The starting design is a nanobody, modelled with all three of its CDR loops against a largely helical face of its target, a CarD family transcriptional regulator.

Target sequence: MSKAKKPDFRPNEFVVYPAHGVGQIVRIEKQEIAGLELELFVISFEKDKMTLRVPTDKAVVVGMRPLSSPDVVSKAMATLKGKARVKKAMWSRRAQEYEQKINSGDLIAIAEVVRDLHRADDQREQSYSERQLYEQALERLTREIGAISGEDEASAQAQIDSVLTSRKPAAA

Starting nanobody: QVQLVESGGGLVQVGGSLRLSCVVSGSVFGLLFVGWYRQAPGKRREMVADILLGDVKKYAGSVKGRFTISRDNAKKTSYLQMNNVKPEDTGVYYCRLGYRGRYWGQGTQVTVSS

A model of the two together, with the target as the first chain:
């Protein structure tokens, strides 16, 4: 398996941390822990009002990645336009799978959740738990698209909504 | 380091045509969110044309049908084809790139003369 080039994470860059979504590296600092000097990314997650310190040599191992490339974004949009693929498993199992996708940090997996749980205005109302997962997945997608495009969150949301409303209904 | 350089501006007669180019340099692997904005004297910078998520093209009403935005990812270049120009098209034209942030070029002057 060939290795991709190691990401060059820099201060002020937006990154994706699997369980928390989009964050911003605010600085790189050194700390002494148990007699060892460690170099740390200090990452701010604005919506959660949270800061994480991640050793620079562990960033890739914990699944931290740069914002998605144009090719990955295009694949995510193609995924959103596809037919919903709702399994016939019980809700509790499907919900667990949706949560795994949302927390994976994988843009394509997150787009699959949005695709599968999206309800048009003229469709039956989602249950509370379905809506919560849908909104969580949509928030992850919206924040990453906004960070990539440099647009505010409202503009990114509108663009994603436009893609979702342009897809064809599922065949009868 | 990402840099955007516009070219192709200048003097053009009413009803004429002009093609603006924006070359993107630096560590950019493809153009996804590109646009053209303009600023007339005493006015705010306004959107002229954008390529949005899903390759949706959006145009200001005043230029719809006359201007066309396009891009060439192999050349890292976006284009604005301006046809049937009018005096109100006069202004400084800026290219915009959304690539892990928002980047602007320095602008290129377009002057429409009668």
């Amino acid at each position: 398996m060939s290795k991709a080039k190691k990401p060059d994470f820099r201060p002020n860059e937006f990154v994706v941390y699997p369980a928390h979504g989009v964050g911003q590296i605010v600085r790189i600092e050194k700390q002494e822990i148990a007699g060892l000097e460690l170099e740390l990314f200090v990452i701010s997650f604005e919506k959660d009002k949270m800061t994480l310190r991640v050793p620079t040599d562990k960033a890739v191992v914990v699944g931290m990645r740069p914002l998605s490339s144009p090719d990955v974004v295009s694949k995510a949009m193609a995924t959103l336009k596809g037919k919903a693929r709702v399994k016939k498993a019980m809700w509790s199992r499907r919900a667990q799978e949706y949560e795994q996708k949302i927390n994976s940090g994988d843009l394509i997996a997150i787009a699959e959740v949005v695709r599968d749980l999206h309800r048009a205005d003229d469709q039956r109302e989602q249950s509370y738990s379905e809506r919560q997962l849908y909104e969580q997945a949509l928030e992850r997608l919206t924040r990453e698209i906004g960070a990539i495009s440099g647009e505010d969150e409202a503009s990114a949301q509108a663009q994603i909504d436009s893609v979702l409303t342009s897809r064809k209904p599922a065949a009868a | 380091q990402v840099q955007l350089v516009e070219s192709g501006g200048g003097l053009v007669q009413v009803g004429g045509s002009l093609r603006l180019s924006c070359v993107v340099s630096g560590s950019v692997f493809g153009l996804l969110f590109v646009g053209w904005y303009r600023q007339a004297p005493g006015k705010r910078r306004e959107m002229v044309a954008d390529i949005l998520l899903g390759d949706v093209k959006k145009y200001a009403g005043s230029v719809k049908g006359r201007f066309t935005i396009s891009r060439d990812n192999a050349k890292k270049t976006s284009y604005l084809q301006m046809n049937n120009v009018k005096p109100e098209d006069t202004g400084v034209y800026y290219c915009r790139l959304g690539y892990r942030g928002r980047y602007w070029g320095q602008g290129t002057q377009v002057t429409v003369s009668s």

Residues are numbered sequentially along each chain, with no antibody scheme. In CDR1, Leu32 rests on the target's Pro70 and Val73, and Phe33 on its Ile148 and Ser149. CDR2 sets Leu52 and Leu53 against the helical surface around target Gln159, while CDR3 runs alongside target Ile148 to Glu151. Every structure and binding change here is computed, and none is measured. Each trial makes one substitution in the nanobody, starting from the best design so far, called the baseline.

Does Tyr99 to Phe leave the nanobody's affinity intact? No, predicted affinity drops. In CDR3, Tyr99 lies against target Pro70 and shares a backbone hydrogen bond with target Ile148. The variant cannot be placed reliably on the target, and these contacts do not explain why the hydroxyl matters.

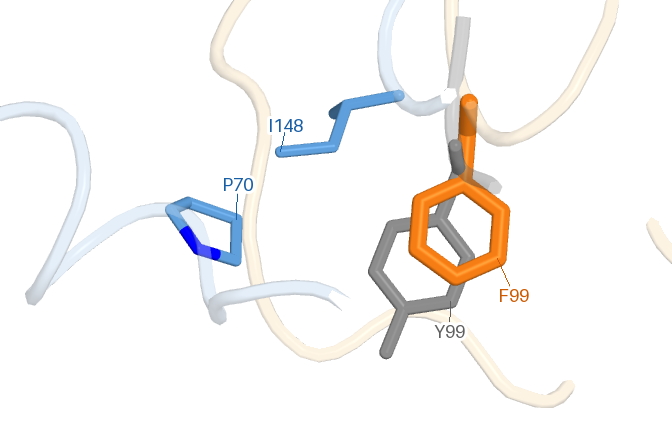
Tyr99 to Phe near target Pro70 and Ile148, with the old side chain in grey, the new one in orange and target residues in blue. Here and below, any dashes link polar atoms that lie close in one sampled model; the discussion ignores those that don't recur across predictions.

Is Phe33 to Tyr a help, a hindrance or neither? A major hindrance, by prediction. Phe33 sits on target Ile148 and Ser149, whereas tyrosine yields no trustworthy complex. The added hydroxyl may lack either room or a hydrogen-bonding partner.

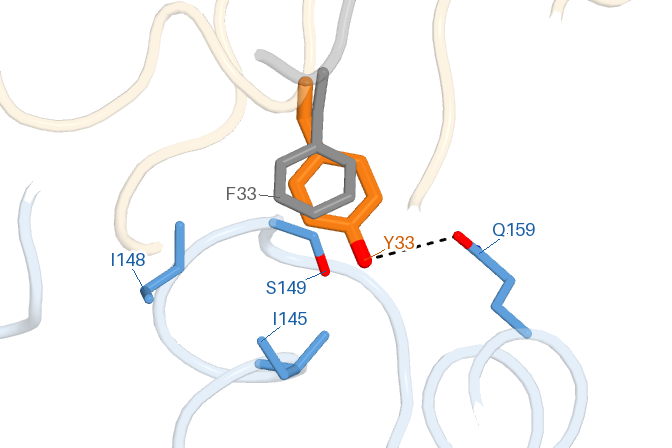
Phe33 to Tyr among target Ile145, Ile148, Ser149 and Gln159.

Does the Phe33 to His variant bind more tightly than the baseline? No, it is predicted to bind far less tightly, and its position becomes uncertain. Histidine keeps a flat ring but is more polar, which probably suits the hydrophobic side chain of target Ile148 poorly.

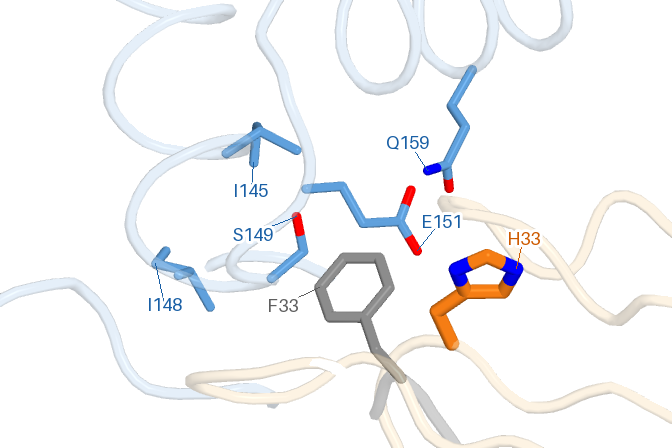
Phe33 to His with target Ile145, Ile148, Ser149, Glu151 and Gln159.

Is complex formation favoured or disfavoured by Gly54 to Lys? Strongly disfavoured in the prediction. This CDR2 glycine only grazes target Met77, Lys81 and Val163, and lysine leaves no dependable docking. A long, positive side chain might crowd the site or repel Lys81.

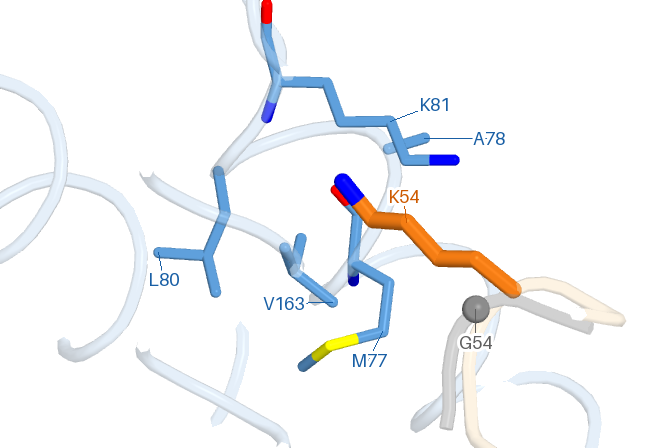
Gly54 to Lys, overlaid on the baseline pose, near target Met77, Lys81 and Val163.

Does Phe33 to Leu gain or lose affinity? Neither, as predicted affinity is roughly conserved. Leucine keeps the contact with target Ser149 and trades Ile148 for Glu151. The nanobody's Leu32 and Tyr99 pick up Ile148, although Leu32 leaves target Pro70 and Leu53 leaves target Ile160 and Val163. Gains and losses seem to cancel, and the baseline keeps Phe33.

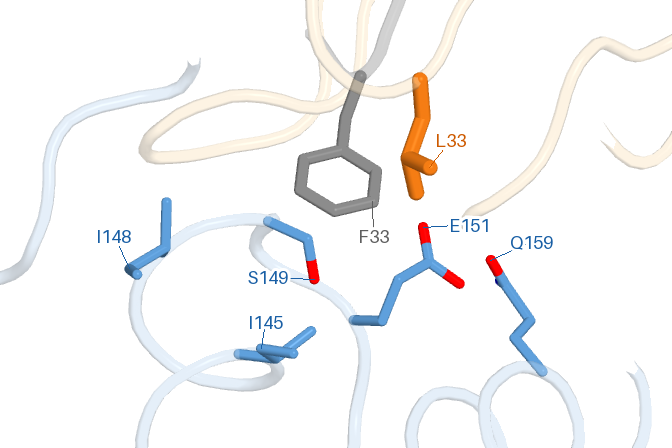
Phe33 to Leu beside target Ile148, Ser149 and Glu151.

Does affinity survive Tyr99 to Arg? No, computed affinity falls sharply. A flexible, charged chain replaces the ring that lay on target Pro70, and no reliable binding mode emerges. Aromatic rings often stack well on proline, so losing this one may be part of the cost.

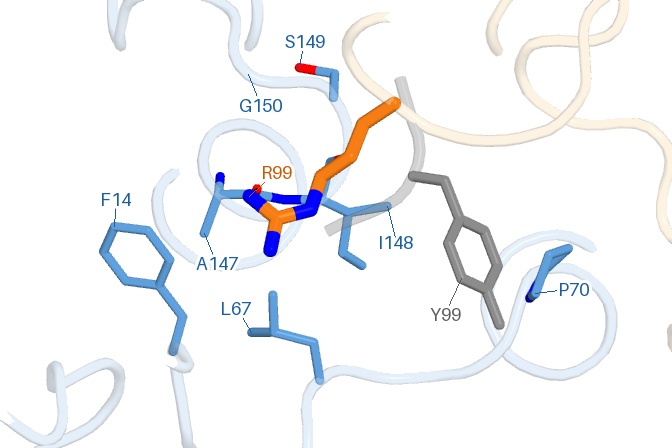
Tyr99 to Arg with target Leu67, Pro70 and Ala147 through Gly150.

What is the verdict on Leu52 to Gly: help, hindrance or neither? A hindrance to predicted binding. Leucine leans on target Gln159, which glycine hardly reaches, and neighbouring Leu53 loses target Val163. Removing the side chain probably sacrifices packing and loosens CDR2.

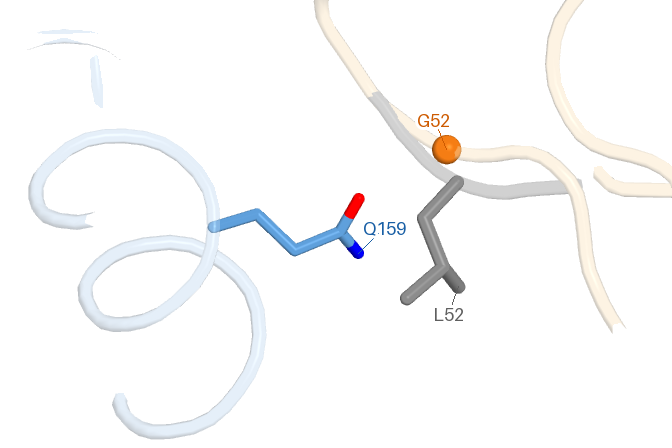
Leu52 to Gly next to target Gln159.

Does Leu53 to Ile give a tighter complex than the baseline? No, a much weaker one is predicted. Leu53 nestles among target Met77, Ile145, Gln159, Ile160 and Val163, with a backbone hydrogen bond to Gln159. Isoleucine is similarly hydrophobic yet finds no convincing fit, suggesting that branching next to the backbone is a poor shape for this patch.

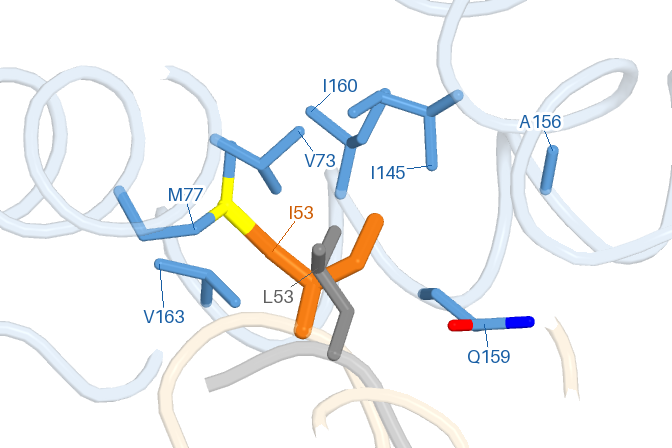
Leu53 to Ile amid target Met77, Ile145, Gln159, Ile160 and Val163.

Does Leu53 to Arg favour or disfavour the complex? It heavily disfavours the modelled complex. Leucine's mostly hydrophobic contacts give way to an uncertain placement, probably because this patch offers little to compensate for burying a charge.

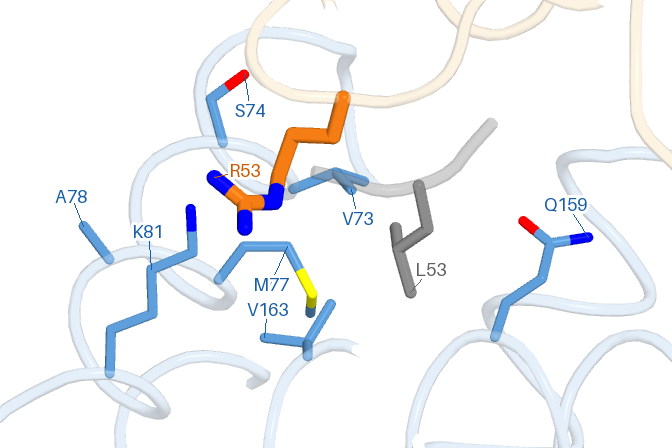
Leu53 to Arg, overlaid on the baseline pose, near target Met77, Lys81, Gln159 and Val163.

Is affinity gained or lost with Tyr99 to Met? Lost, by a wide predicted margin. With the variant's position in doubt, nothing clearly replaces tyrosine's contacts with target Pro70 and Ile148. Hydrophobicity alone appears insufficient, since methionine, like arginine, fares worse than the aromatic phenylalanine.

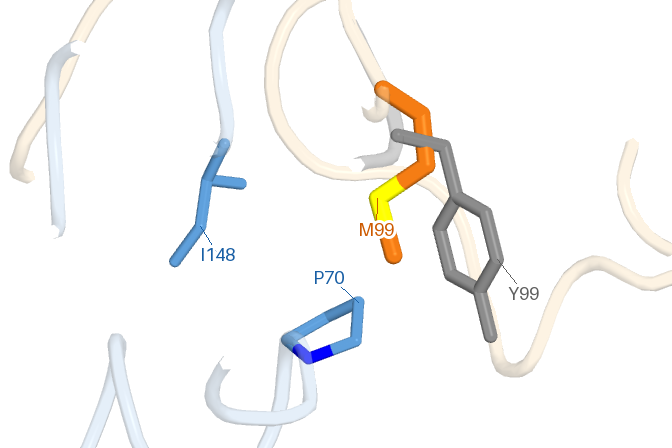
Tyr99 to Met beside target Pro70 and Ile148.

Does Arg96 to Pro preserve affinity? No, predicted affinity drops steeply. In CDR3, Arg96 forms a salt bridge with target Glu151 and a hydrogen bond to the backbone of target Ser149. Proline's side chain can do neither and may also distort the loop, and either problem could explain why no credible complex appears.

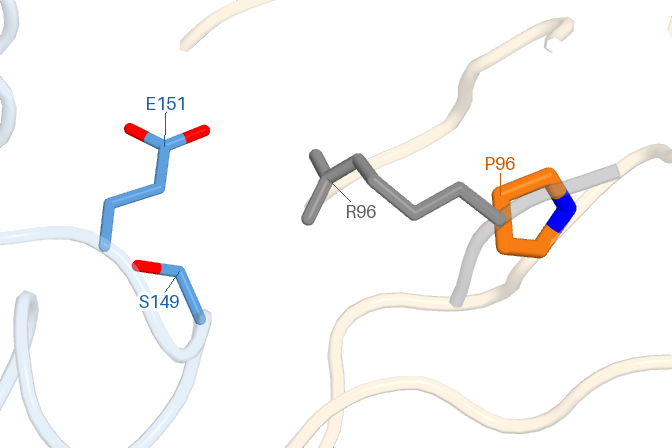
Arg96 to Pro near target Ser149 and Glu151.

Does Phe29 to Lys help binding, hinder it or neither? It hinders predicted binding. In CDR1, Phe29 merely brushes target Pro70, while lysine forms a salt bridge with target Glu13 and the nanobody shifts. Leu32 and Phe33 find new partners, but Leu32 and Tyr99 come off target Pro70, and Phe33 off target Ile148. The new charge pair apparently does not repay the rearrangement.

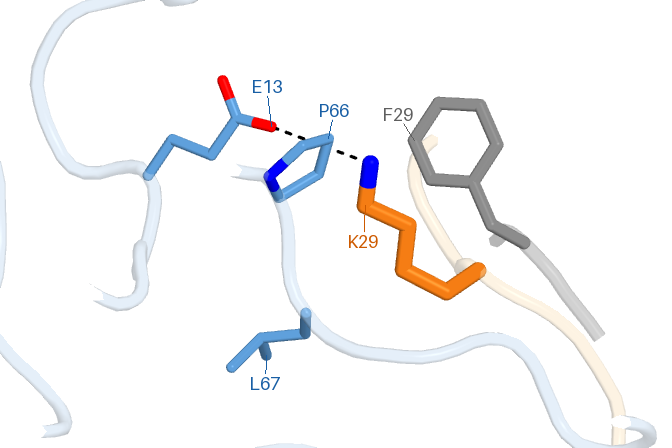
Phe29 to Lys, with the old nanobody overlaid on the new pose, near target Glu13, Pro66 and Leu67.

Does the Gly98 to Leu variant hold the target more tightly than the baseline? Yes, tighter binding is predicted, and it becomes the new baseline. Glycine scarcely meets target Ile148 and Ser149, whereas leucine settles against Ser149 and Glu151. The nanobody's Gly101 also gains a backbone hydrogen bond with Ser149. This closer fit seems to outweigh Tyr99 leaving target Pro70 and Arg100 leaving target Leu67.

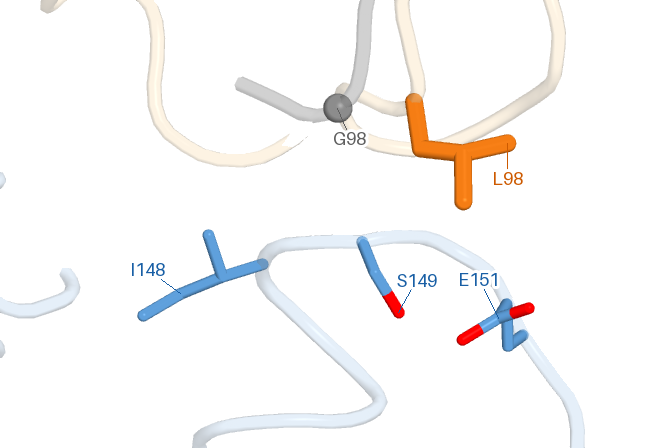
Gly98 to Leu with target Ile148, Ser149 and Glu151.

Is binding favoured or disfavoured by Phe29 to Asp? Favoured, according to the prediction, so Asp29 joins Leu98 in the baseline. Phenylalanine only skims target Pro66, Leu67 and Pro70, while aspartate tucks against Pro70. A short side chain may fit this edge better than a ring or a long lysine, but no salt bridge appears to explain a role for the negative charge.

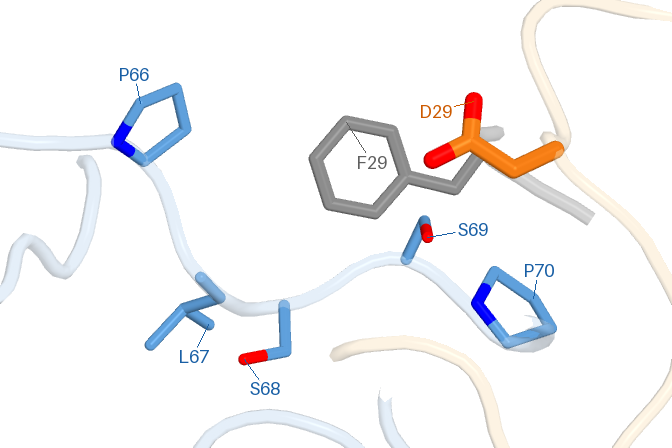
Phe29 to Asp alongside target Pro66 through Pro70.

On this baseline, does Tyr99 to Phe leave affinity intact? Yes, predicted affinity is about the same, and Tyr99 stays. Either ring makes only glancing contact with target Ile148 and Ser149. The same substitution hurts the starting design, so it may be tolerated now because position 99 has less to do at the interface.

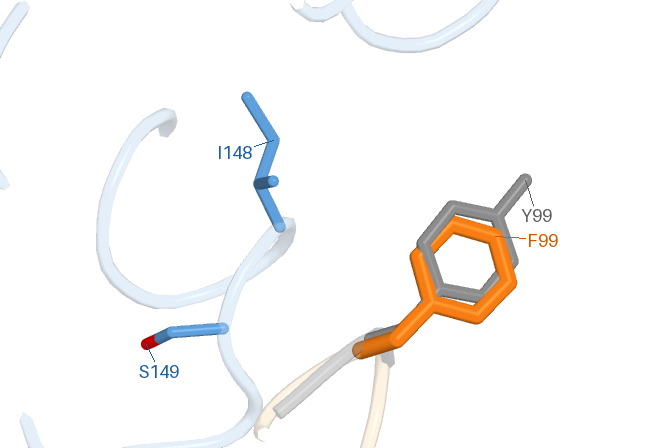
Tyr99 to Phe near target Ile148 and Ser149.

Would Leu98 to Val be a help, a hindrance or neither? A large hindrance to computed binding. Valine still meets target Ser149 but loses Glu151. Elsewhere, Asp29, Phe33 and Leu53 lose target Pro70, Gln159 and Val163, respectively. Leucine's extra reach seems to help seat the whole nanobody.

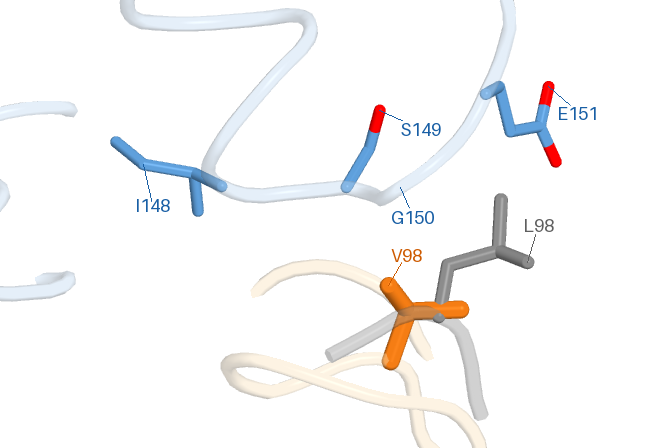
Leu98 to Val beside target Ile148 through Glu151.

Does Val56 to Ile bind more tightly than the baseline? Yes, it is expected to, and Ile56 is carried forward. In CDR2, valine just reaches target Ser162, while isoleucine presses against both Ser162 and Val163. The extra carbon probably fills a small gap along this helix.

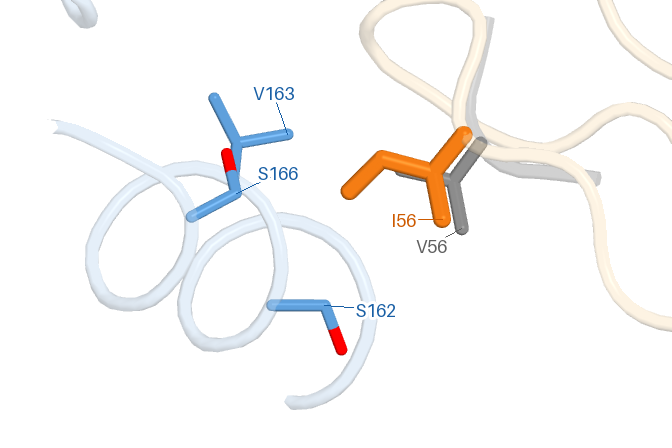
Val56 to Ile with target Ser162, Val163 and Ser166.

Is complex formation favoured or disfavoured by Arg100 to Phe? Disfavoured in the prediction, so Arg100 stays. Arginine's backbone hydrogen-bonds with the backbone of target Ile148 and Ser149. Phenylalanine adds packing against target Leu67, Ala147 and Ile148 but loses the bond to Ser149, which suggests that backbone pairing matters more here than added hydrophobic contact.

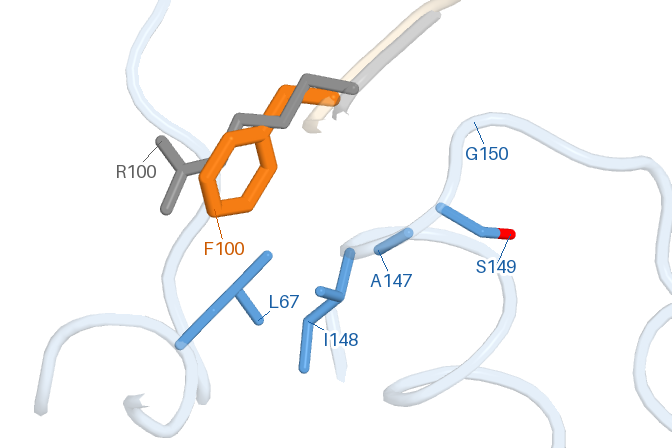
Arg100 to Phe near target Leu67 and Ala147 through Gly150.

The best design overall combines Gly98 to Leu, Phe29 to Asp and Val56 to Ile. It is predicted to bind far better than the starting nanobody, and its interface is modelled with confidence.

Final nanobody: QVQLVESGGGLVQVGGSLRLSCVVSGSVDGLLFVGWYRQAPGKRREMVADILLGDIKKYAGSVKGRFTISRDNAKKTSYLQMNNVKPEDTGVYYCRLLYRGRYWGQGTQVTVSS

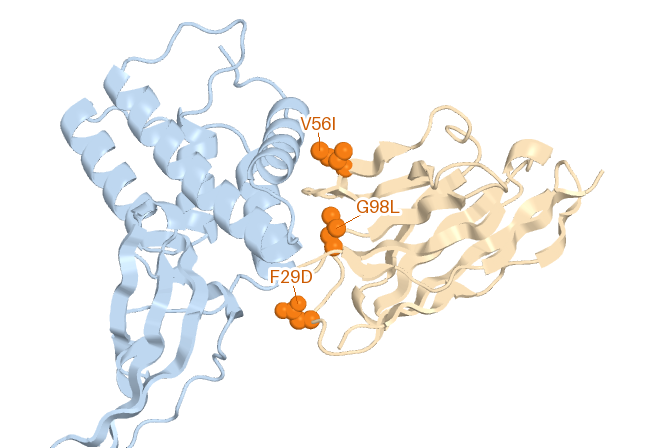
The final complex, with the target in pale blue, the nanobody in pale orange and the substituted side chains as orange spheres.

The predictions favour a binder that brings closely fitting hydrophobic side chains to the target's helices. Leu53 is central, among target Met77, Ile145, Ile160 and Val163. It is flanked by Leu52 on target Gln159, Ile56 on target Ser162 and Val163, and Gly54, whose backbone hydrogen-bonds to target Lys81. In CDR1, a short aspartate at 29 joins Leu32 on target Pro70, and position 33 does best with a nonpolar phenylalanine or leucine. In CDR3, the predictions favour leucine at 98, long enough to span target Ser149 and Glu151, with the backbone of Arg100 and Gly101 paired along target Ile148 and Ser149.

They disfavour polar rings at 33, isoleucine or arginine at 53, lysine at 29 or 54, shorter side chains at 52 or 98, proline at 96 and phenylalanine at 100. Tyrosine is the safest choice at 99, where phenylalanine matches it only in a design whose ring has already moved off target Pro70.